Mutating an antibody Fv against a bacterial SHSP domain

The starting design is an antibody Fv, with a heavy chain (HC) and a light chain (LC), set against a bacterial SHSP domain-containing protein. Every structure and binding effect described here is computed, not measured.

Target: MAFEKFVPPQAAGTRPRATIRPSGLISFDAASVVAFGLESVKFAILFFDKTRKIVGVKTSKKNDEEGALPLSKRRRSVSLKSPQFFHQYGLSVDESQRFEVSRDSTDGMLLINVSDVKRRRGRRPKKA

Starting design: VH: EVQLVESGGGLVQPGGSLRLSCAASGFPIDESGSTWVRQAPGKGLEWVSVILAEGETNYADSVKGRFTISRHNSKNTLFLQMNSLRAEDTAVYYCARATTFEGMNVWGQGTTVTVSS VL: DIQMTQSPSSLSASVGDRVTITCRASQSTLLGPNWYQQKPGKAPKLLIFAASSLYTGAPSRFSGSGSGTDFTLTISSLQPEDFATYYCQQRNNNYRYTFGQGTKLEIK

Backbone model:
Amino acid sequence: MAFEKFVPPQAAGTRPRATIRPSGLISFDAASVVAFGLESVKFAILFFDKTRKIVGVKTSKKNDEEGALPLSKRRRSVSLKSPQFFHQYGLSVDESQRFEVSRDSTDGMLLINVSDVKRRRGRRPKKA
Amino acid sequence: EVQLVESGGGLVQPGGSLRLSCAASGFPIDESGSTWVRQAPGKGLEWVSVILAEGETNYADSVKGRFTISRHNSKNTLFLQMNSLRAEDTAVYYCARATTFEGMNVWGQGTTVTVSS
Amino acid sequence: DIQMTQSPSSLSASVGDRVTITCRASQSTLLGPNWYQQKPGKAPKLLIFAASSLYTGAPSRFSGSGSGTDFTLTISSLQPEDFATYYCQQRNNNYRYTFGQGTKLEIK
């Protein structure tokens, strides 16, 4: 009796990534969920480094810290929504954009460098 | 309610050993980084060592090989084992919570180590 | 390691003055600098993180600015309780931390 081991091709996007959407949603892909254990956390707090254009996402299991936002979970992704955060820091976008995600080992915070983000221009006139 | 309290300082002879403790309350010690920072009399702040939330450690070159940072998560306590002490190790030793974005945002009151014949 | 050079090392100022303290890093880093205030016999307190963000409970007269390797702490209107020593601090990508040498702010 002979068995062959099927080793599937490594999934596309093995590097952890997040998508920033016009709605103010940050969506972590399946690679991020696995790499950073996002199934086990329920809340996140957002930080922004204005100088280096880095978004910090501190996850937690509890809503016991000021500013905590609930995480929404889907089949293969985890997301949080804060249009107010993107508005405050001028990071609103007109179309979805994908960024690499890393984790800083100091306290496990997720870091997203958005220095290349294509931001929504200022006021948009309504068309008649 | 978030607090760090150091203990274990004292007078010790050159070549001796001393173990400092830092008791954390109001947060789990392993959910953030923990640091030791020292200040010699009349001098500035000098980073000594860190243990990261994920457990990796690092040390200032001046103490590497002589000092060991560790923690005991169930006791919620950070430690600094200091061996082969020298006069230049004389300082107030602070423990501090290290975070990614908010710096060292909690500090203990400090404990004094004096290394003298 | 990142060298952090503060300027000036000391200064004298009067209540109500606008005060600036600079910090130069030997290289750019991902995050920081952080700024701390220390009064004699006390532990440092965090004032500013991530170059420009005011820490909770710090007075609004403190602000941080700068980019790349050049950073500034500003006190917009000096108060009597602000006479202290101020430190900037960064870490490198290997989680090694460095403080500036400090700037002592004294009453004129």

Numbering is sequential along each chain, and residues without an HC or LC tag are the target's. HC F101 lies on the target's strands around F47, I54 and L111. HC loops and LC CDR3 surround the stretch from R103 to D107, while LC CDR1 reaches R52. Each mutant is built on the baseline, the best design so far.

The first mutant changes E to M at HC position 102 and L to I at LC position 30. The glutamate rests on F47 near E65, and the leucine touches I54 and hydrogen-bonds to R52 through its backbone. How does this pair change predicted affinity? It probably raises it, and both mutations are carried forward. HC M102 still meets F47, while LC I30 keeps the R52 bond but leaves I54. Removing repulsion from E65 may help, although neither mutation is tested alone.

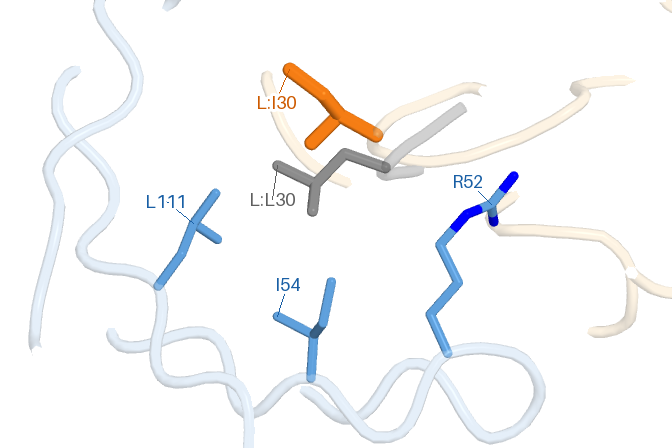
L to I at LC position 30, with the old side chain gray, the new one orange, and target R52, I54 and L111 blue. Dashes in these pictures mark polar contacts in a single prediction; the text goes by what most predictions agree on, which may be fewer bonds.

LC G32 makes a backbone hydrogen bond to R52. Is the predicted effect of G to S at this position positive, negative or null? Positive, so the serine joins the baseline. It bonds to D49 through both backbone and side chain, a likely source of the gain. Nearby, LC L31 settles on I54 and LC G68 bonds to R52, while LC T29 and I30 each give up a bond to R52.

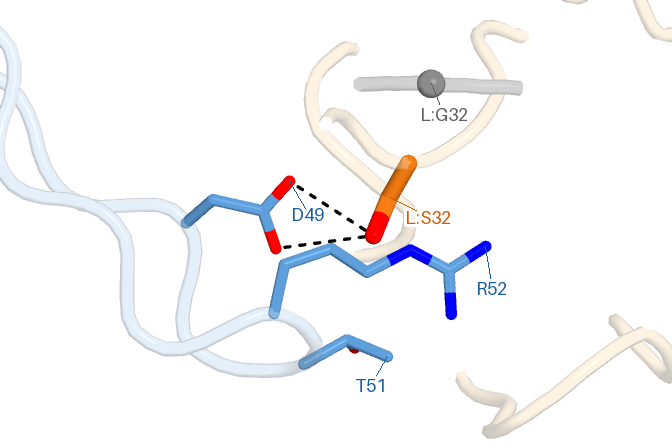
G to S at LC position 32, with target D49, T51 and R52.

HC G33 bonds backbone to backbone with T106, and LC R91 forms a salt bridge with D104 and a hydrogen bond with T106. Is G to R at HC position 33, with R to M at LC position 91, predicted to improve on the baseline? No, it is a large step backward, and no reliable pose emerges. Arginine may crowd the target loop, and methionine cannot pair with the charge of D104.

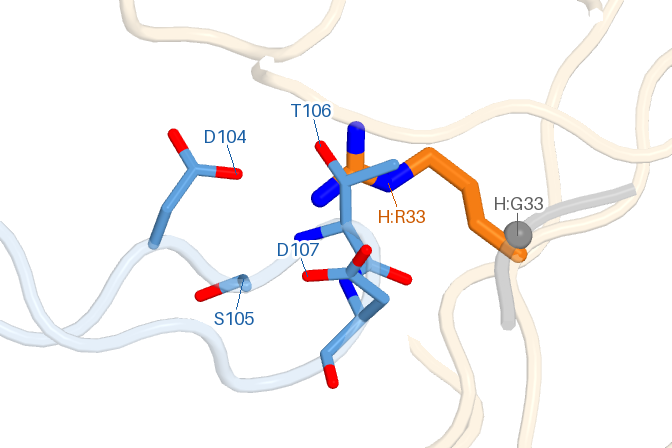
G to R at HC position 33, laid onto the earlier pose, with target D104 through D107.

HC S32 only grazes T106 and D107. Is S to H here tolerated without loss of predicted affinity? Yes, with affinity about unchanged, and the baseline stands. Histidine makes equally faint contact, suggesting a peripheral position.

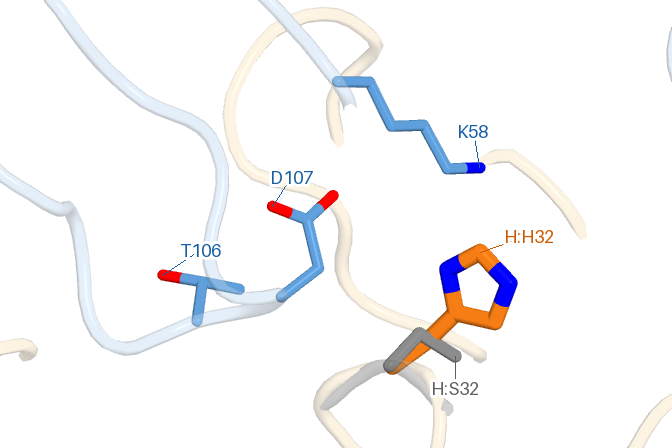
S to H at HC position 32, with target K58, T106 and D107.

Another mutant pairs S to P at that same HC position with I to L at LC position 30, where the baseline's isoleucine now lies against I54. What happens to predicted affinity? Probably little, and neither mutation is kept. The proline skims T106 and D107, the leucine brushes R52, I54 and L111, and LC S28 gains a bond to R52. Both positions seem to have some latitude.

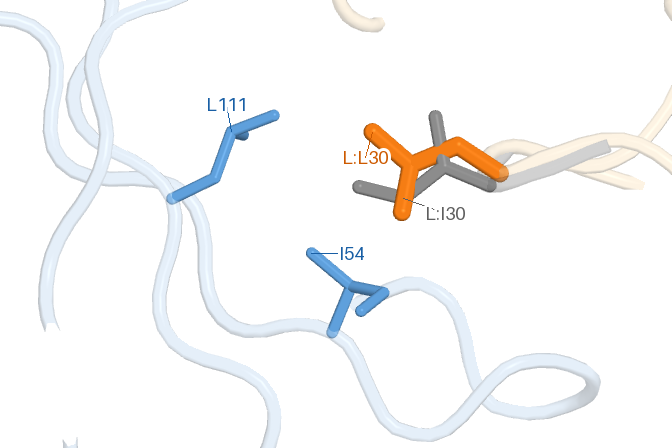
I to L at LC position 30, with target I54 and L111.

HC A98 and LC Y97 each lightly touch T106. Is the predicted effect of A to R at HC position 98, with Y to M at LC position 97, positive, negative or null? Strongly negative, with no dependable pose. Such faint contacts do not explain the loss, though these residues may support the CDR3 loops.

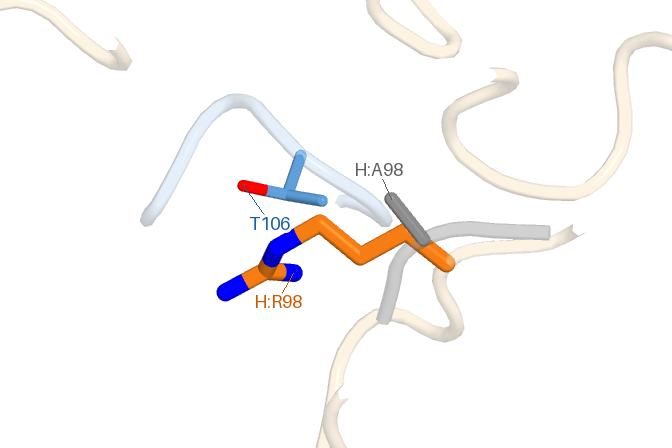
A to R at HC position 98, laid onto the earlier pose, with target T106.

HC T100 hydrogen-bonds to D104 and D107 and sits against D104 and M109. Is T to I at this position expected to beat the baseline? No, it falls far behind. Isoleucine keeps the packing and a backbone bond to D107, and even reaches L111, but the side-chain hydrogen bonds vanish, as does a bond from LC G66 to T51. Extra hydrophobic contact apparently cannot replace a hydroxyl between the aspartates.

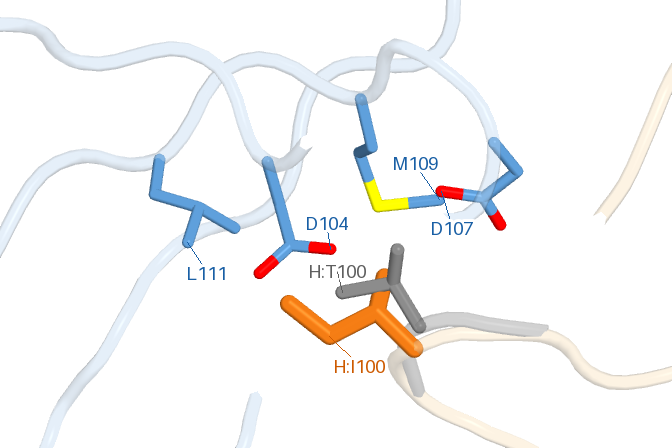
T to I at HC position 100, with the old binder laid onto the new pose and target D104, D107, M109 and L111.

HC L52 rests on S105 and T106, and LC S32 holds D49. Are L to W at HC position 52 and S to R at LC position 32 tolerated together? No, predicted affinity drops sharply. The Fv adopts a different pose, with the tryptophan on R52 and the arginine in a salt bridge with E66. One or both may be too bulky for the original fit.

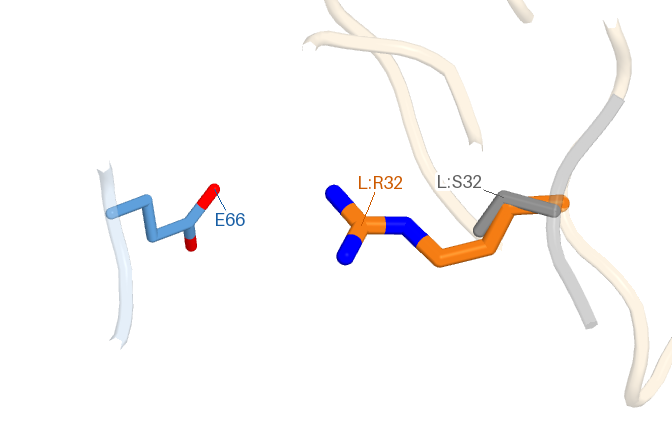
S to R at LC position 32, with the old binder laid onto the new pose and target E66.

Next come T to D at HC position 100, the partner of D104 and D107, and L to S at LC position 31, which leans on I54. How does predicted affinity respond? It probably falls a long way, and no convincing pose is found. The new aspartate would face like charges and the serine would remove hydrophobic contact, so either could be responsible.

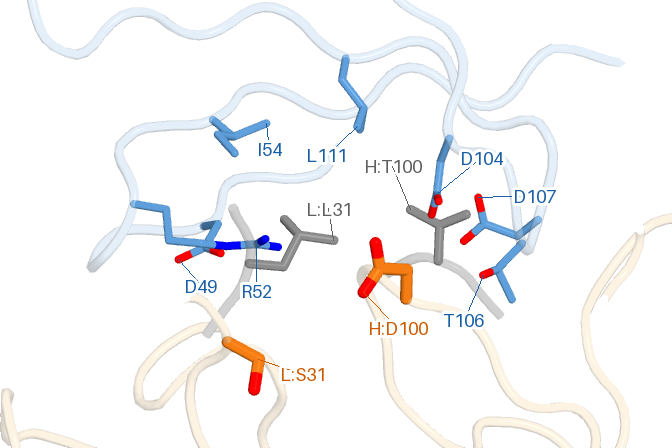
T to D at HC position 100 and L to S at LC position 31, with target residues including I54, D104 and D107.

LC S32 bonds to D49, whereas the framework residue LC F49 has no steady target contact. Is the predicted effect of S to R at LC position 32, with F to L at LC position 49, positive, negative or null? Heavily negative, and the pose is uncertain. Both mutants carrying this arginine fare badly, hinting that size outweighs charge beside D49, but each has another mutation too.

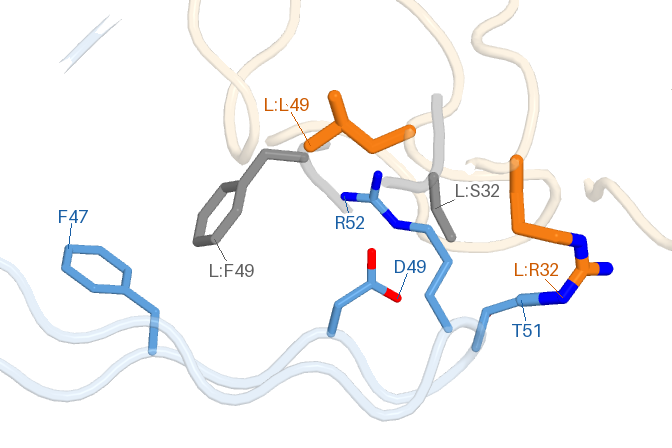
S to R at LC position 32 and F to L at LC position 49, with target F47, D49, T51 and R52.

LC I30 contacts I54, and LC A50 contacts D49. Do I to V at LC position 30 and A to R at LC position 50 give a predicted improvement? No, the result is roughly equal, so the baseline stays. Valine just grazes R52 and I54, and arginine lies against D49 without a salt bridge, which may be why its charge brings no evident gain. LC S32 picks up T51, while HC F101 loses I54.

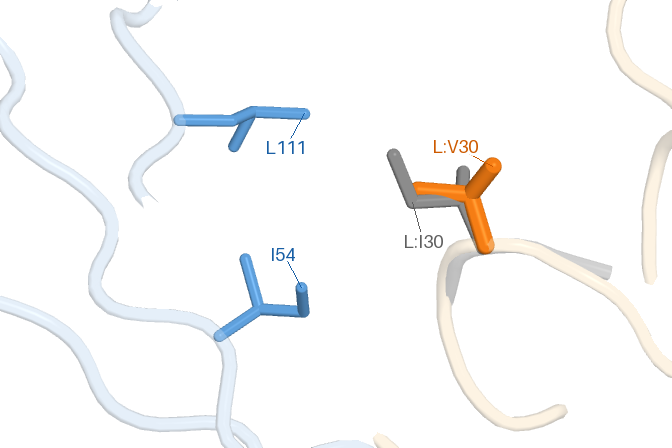
I to V at LC position 30, with target I54 and L111.

LC T29 bonds to R52 through its backbone, next to LC I30 on I54. Is T to I at LC position 29 tolerated alongside I to L at LC position 30? No, predicted affinity is lost. The R52 bond survives and HC T100 gains L111, but the leucine only brushes R52 and I54, and LC G66 lets go of T51. This leucine appeared earlier without net harm, so suspicion leans toward LC position 29, without proof.

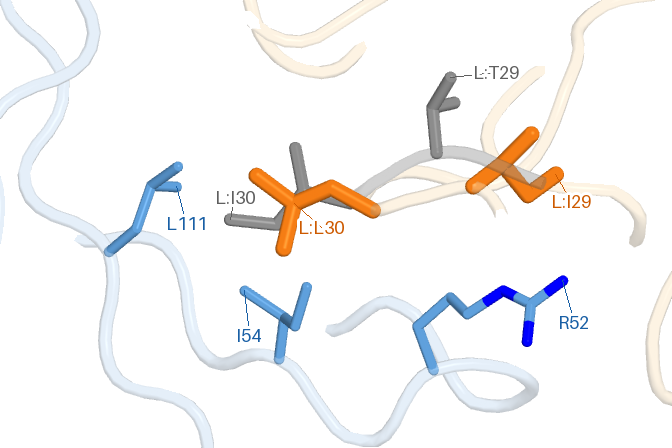
T to I at LC position 29 and I to L at LC position 30, with target R52, I54 and L111.

HC F101 covers F47, F48, D49, I54, G56, M109 and L111, while LC L31 adds contact with I54. How do F to N at HC position 101 and L to E at LC position 31 change predicted affinity? They probably lower it greatly. Asparagine reaches only F47 and M109. Glutamate forms a salt bridge with R52 but sits near the like-charged D104, and LC backbone bonds to D49, T51 and R52 disappear. Polar side chains seem poorly suited to this largely hydrophobic patch.

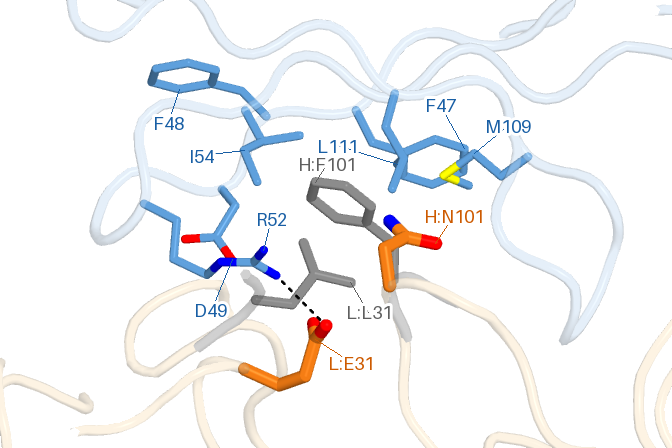
F to N at HC position 101 and L to E at LC position 31, with target residues including F47, R52, I54, M109 and L111.

HC A53 touches D107 and bonds backbone to backbone with T106. Is the predicted effect of A to S here positive, negative or null? About null, and the serine is not kept. The backbone bond persists, while the D107 contact and the salt bridge from HC E54 to R103 are lost, suggesting that neither is essential.

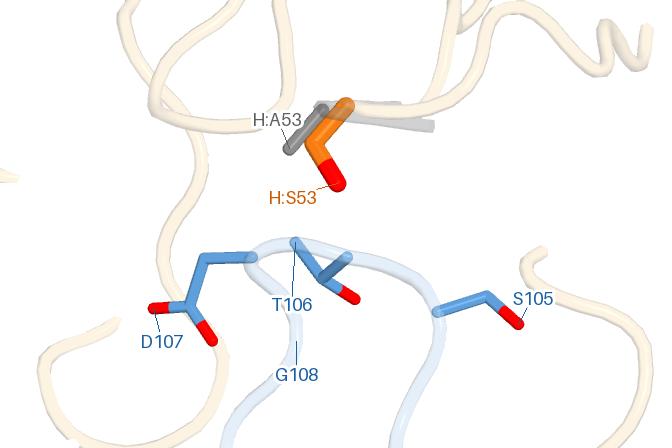
A to S at HC position 53, with target S105, T106, D107 and G108.

The best design is therefore the second mutant, carrying E to M at HC position 102, L to I at LC position 30 and G to S at LC position 32. It is predicted to bind far better than the start, with a confidently modelled interface.

Final design: VH: EVQLVESGGGLVQPGGSLRLSCAASGFPIDESGSTWVRQAPGKGLEWVSVILAEGETNYADSVKGRFTISRHNSKNTLFLQMNSLRAEDTAVYYCARATTFMGMNVWGQGTTVTVSS VL: DIQMTQSPSSLSASVGDRVTITCRASQSTILSPNWYQQKPGKAPKLLIFAASSLYTGAPSRFSGSGSGTDFTLTISSLQPEDFATYYCQQRNNNYRYTFGQGTKLEIK

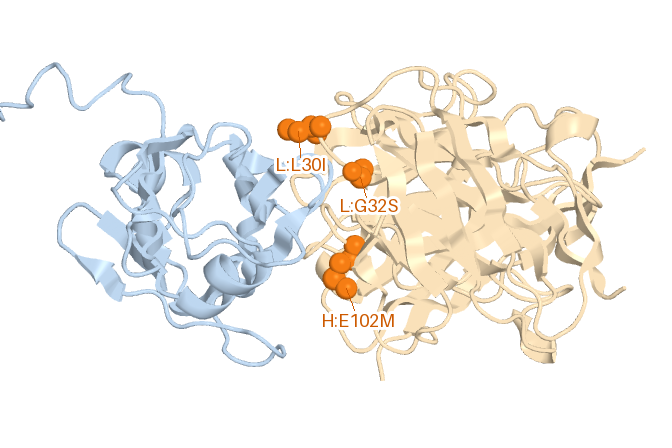
The final complex, with the target pale blue, the binder pale orange and side chains that differ from the start as orange spheres.

The predictions favor hydrophobic cover for the target's strands: an aromatic ring at HC position 101, leucine at LC position 31, and perhaps an uncharged side chain at HC position 102. For the acidic residues they favor small hydroxyl side chains, with threonine at HC position 100 facing D104 and D107, and serine at LC position 32 facing D49. These are the positions best supported by single mutations. Around D104 to T106, the favored design also retains HC G33, HC L52 and LC R91, although the evidence comes only from paired changes. HC positions 32 and 53 and LC positions 30 and 50 appear more forgiving. The predictions argue against losing the hydroxyl at HC position 100 and, more tentatively, against making the hydrophobic contacts polar or adding bulk at HC positions 33, 52 and 98 or LC position 32.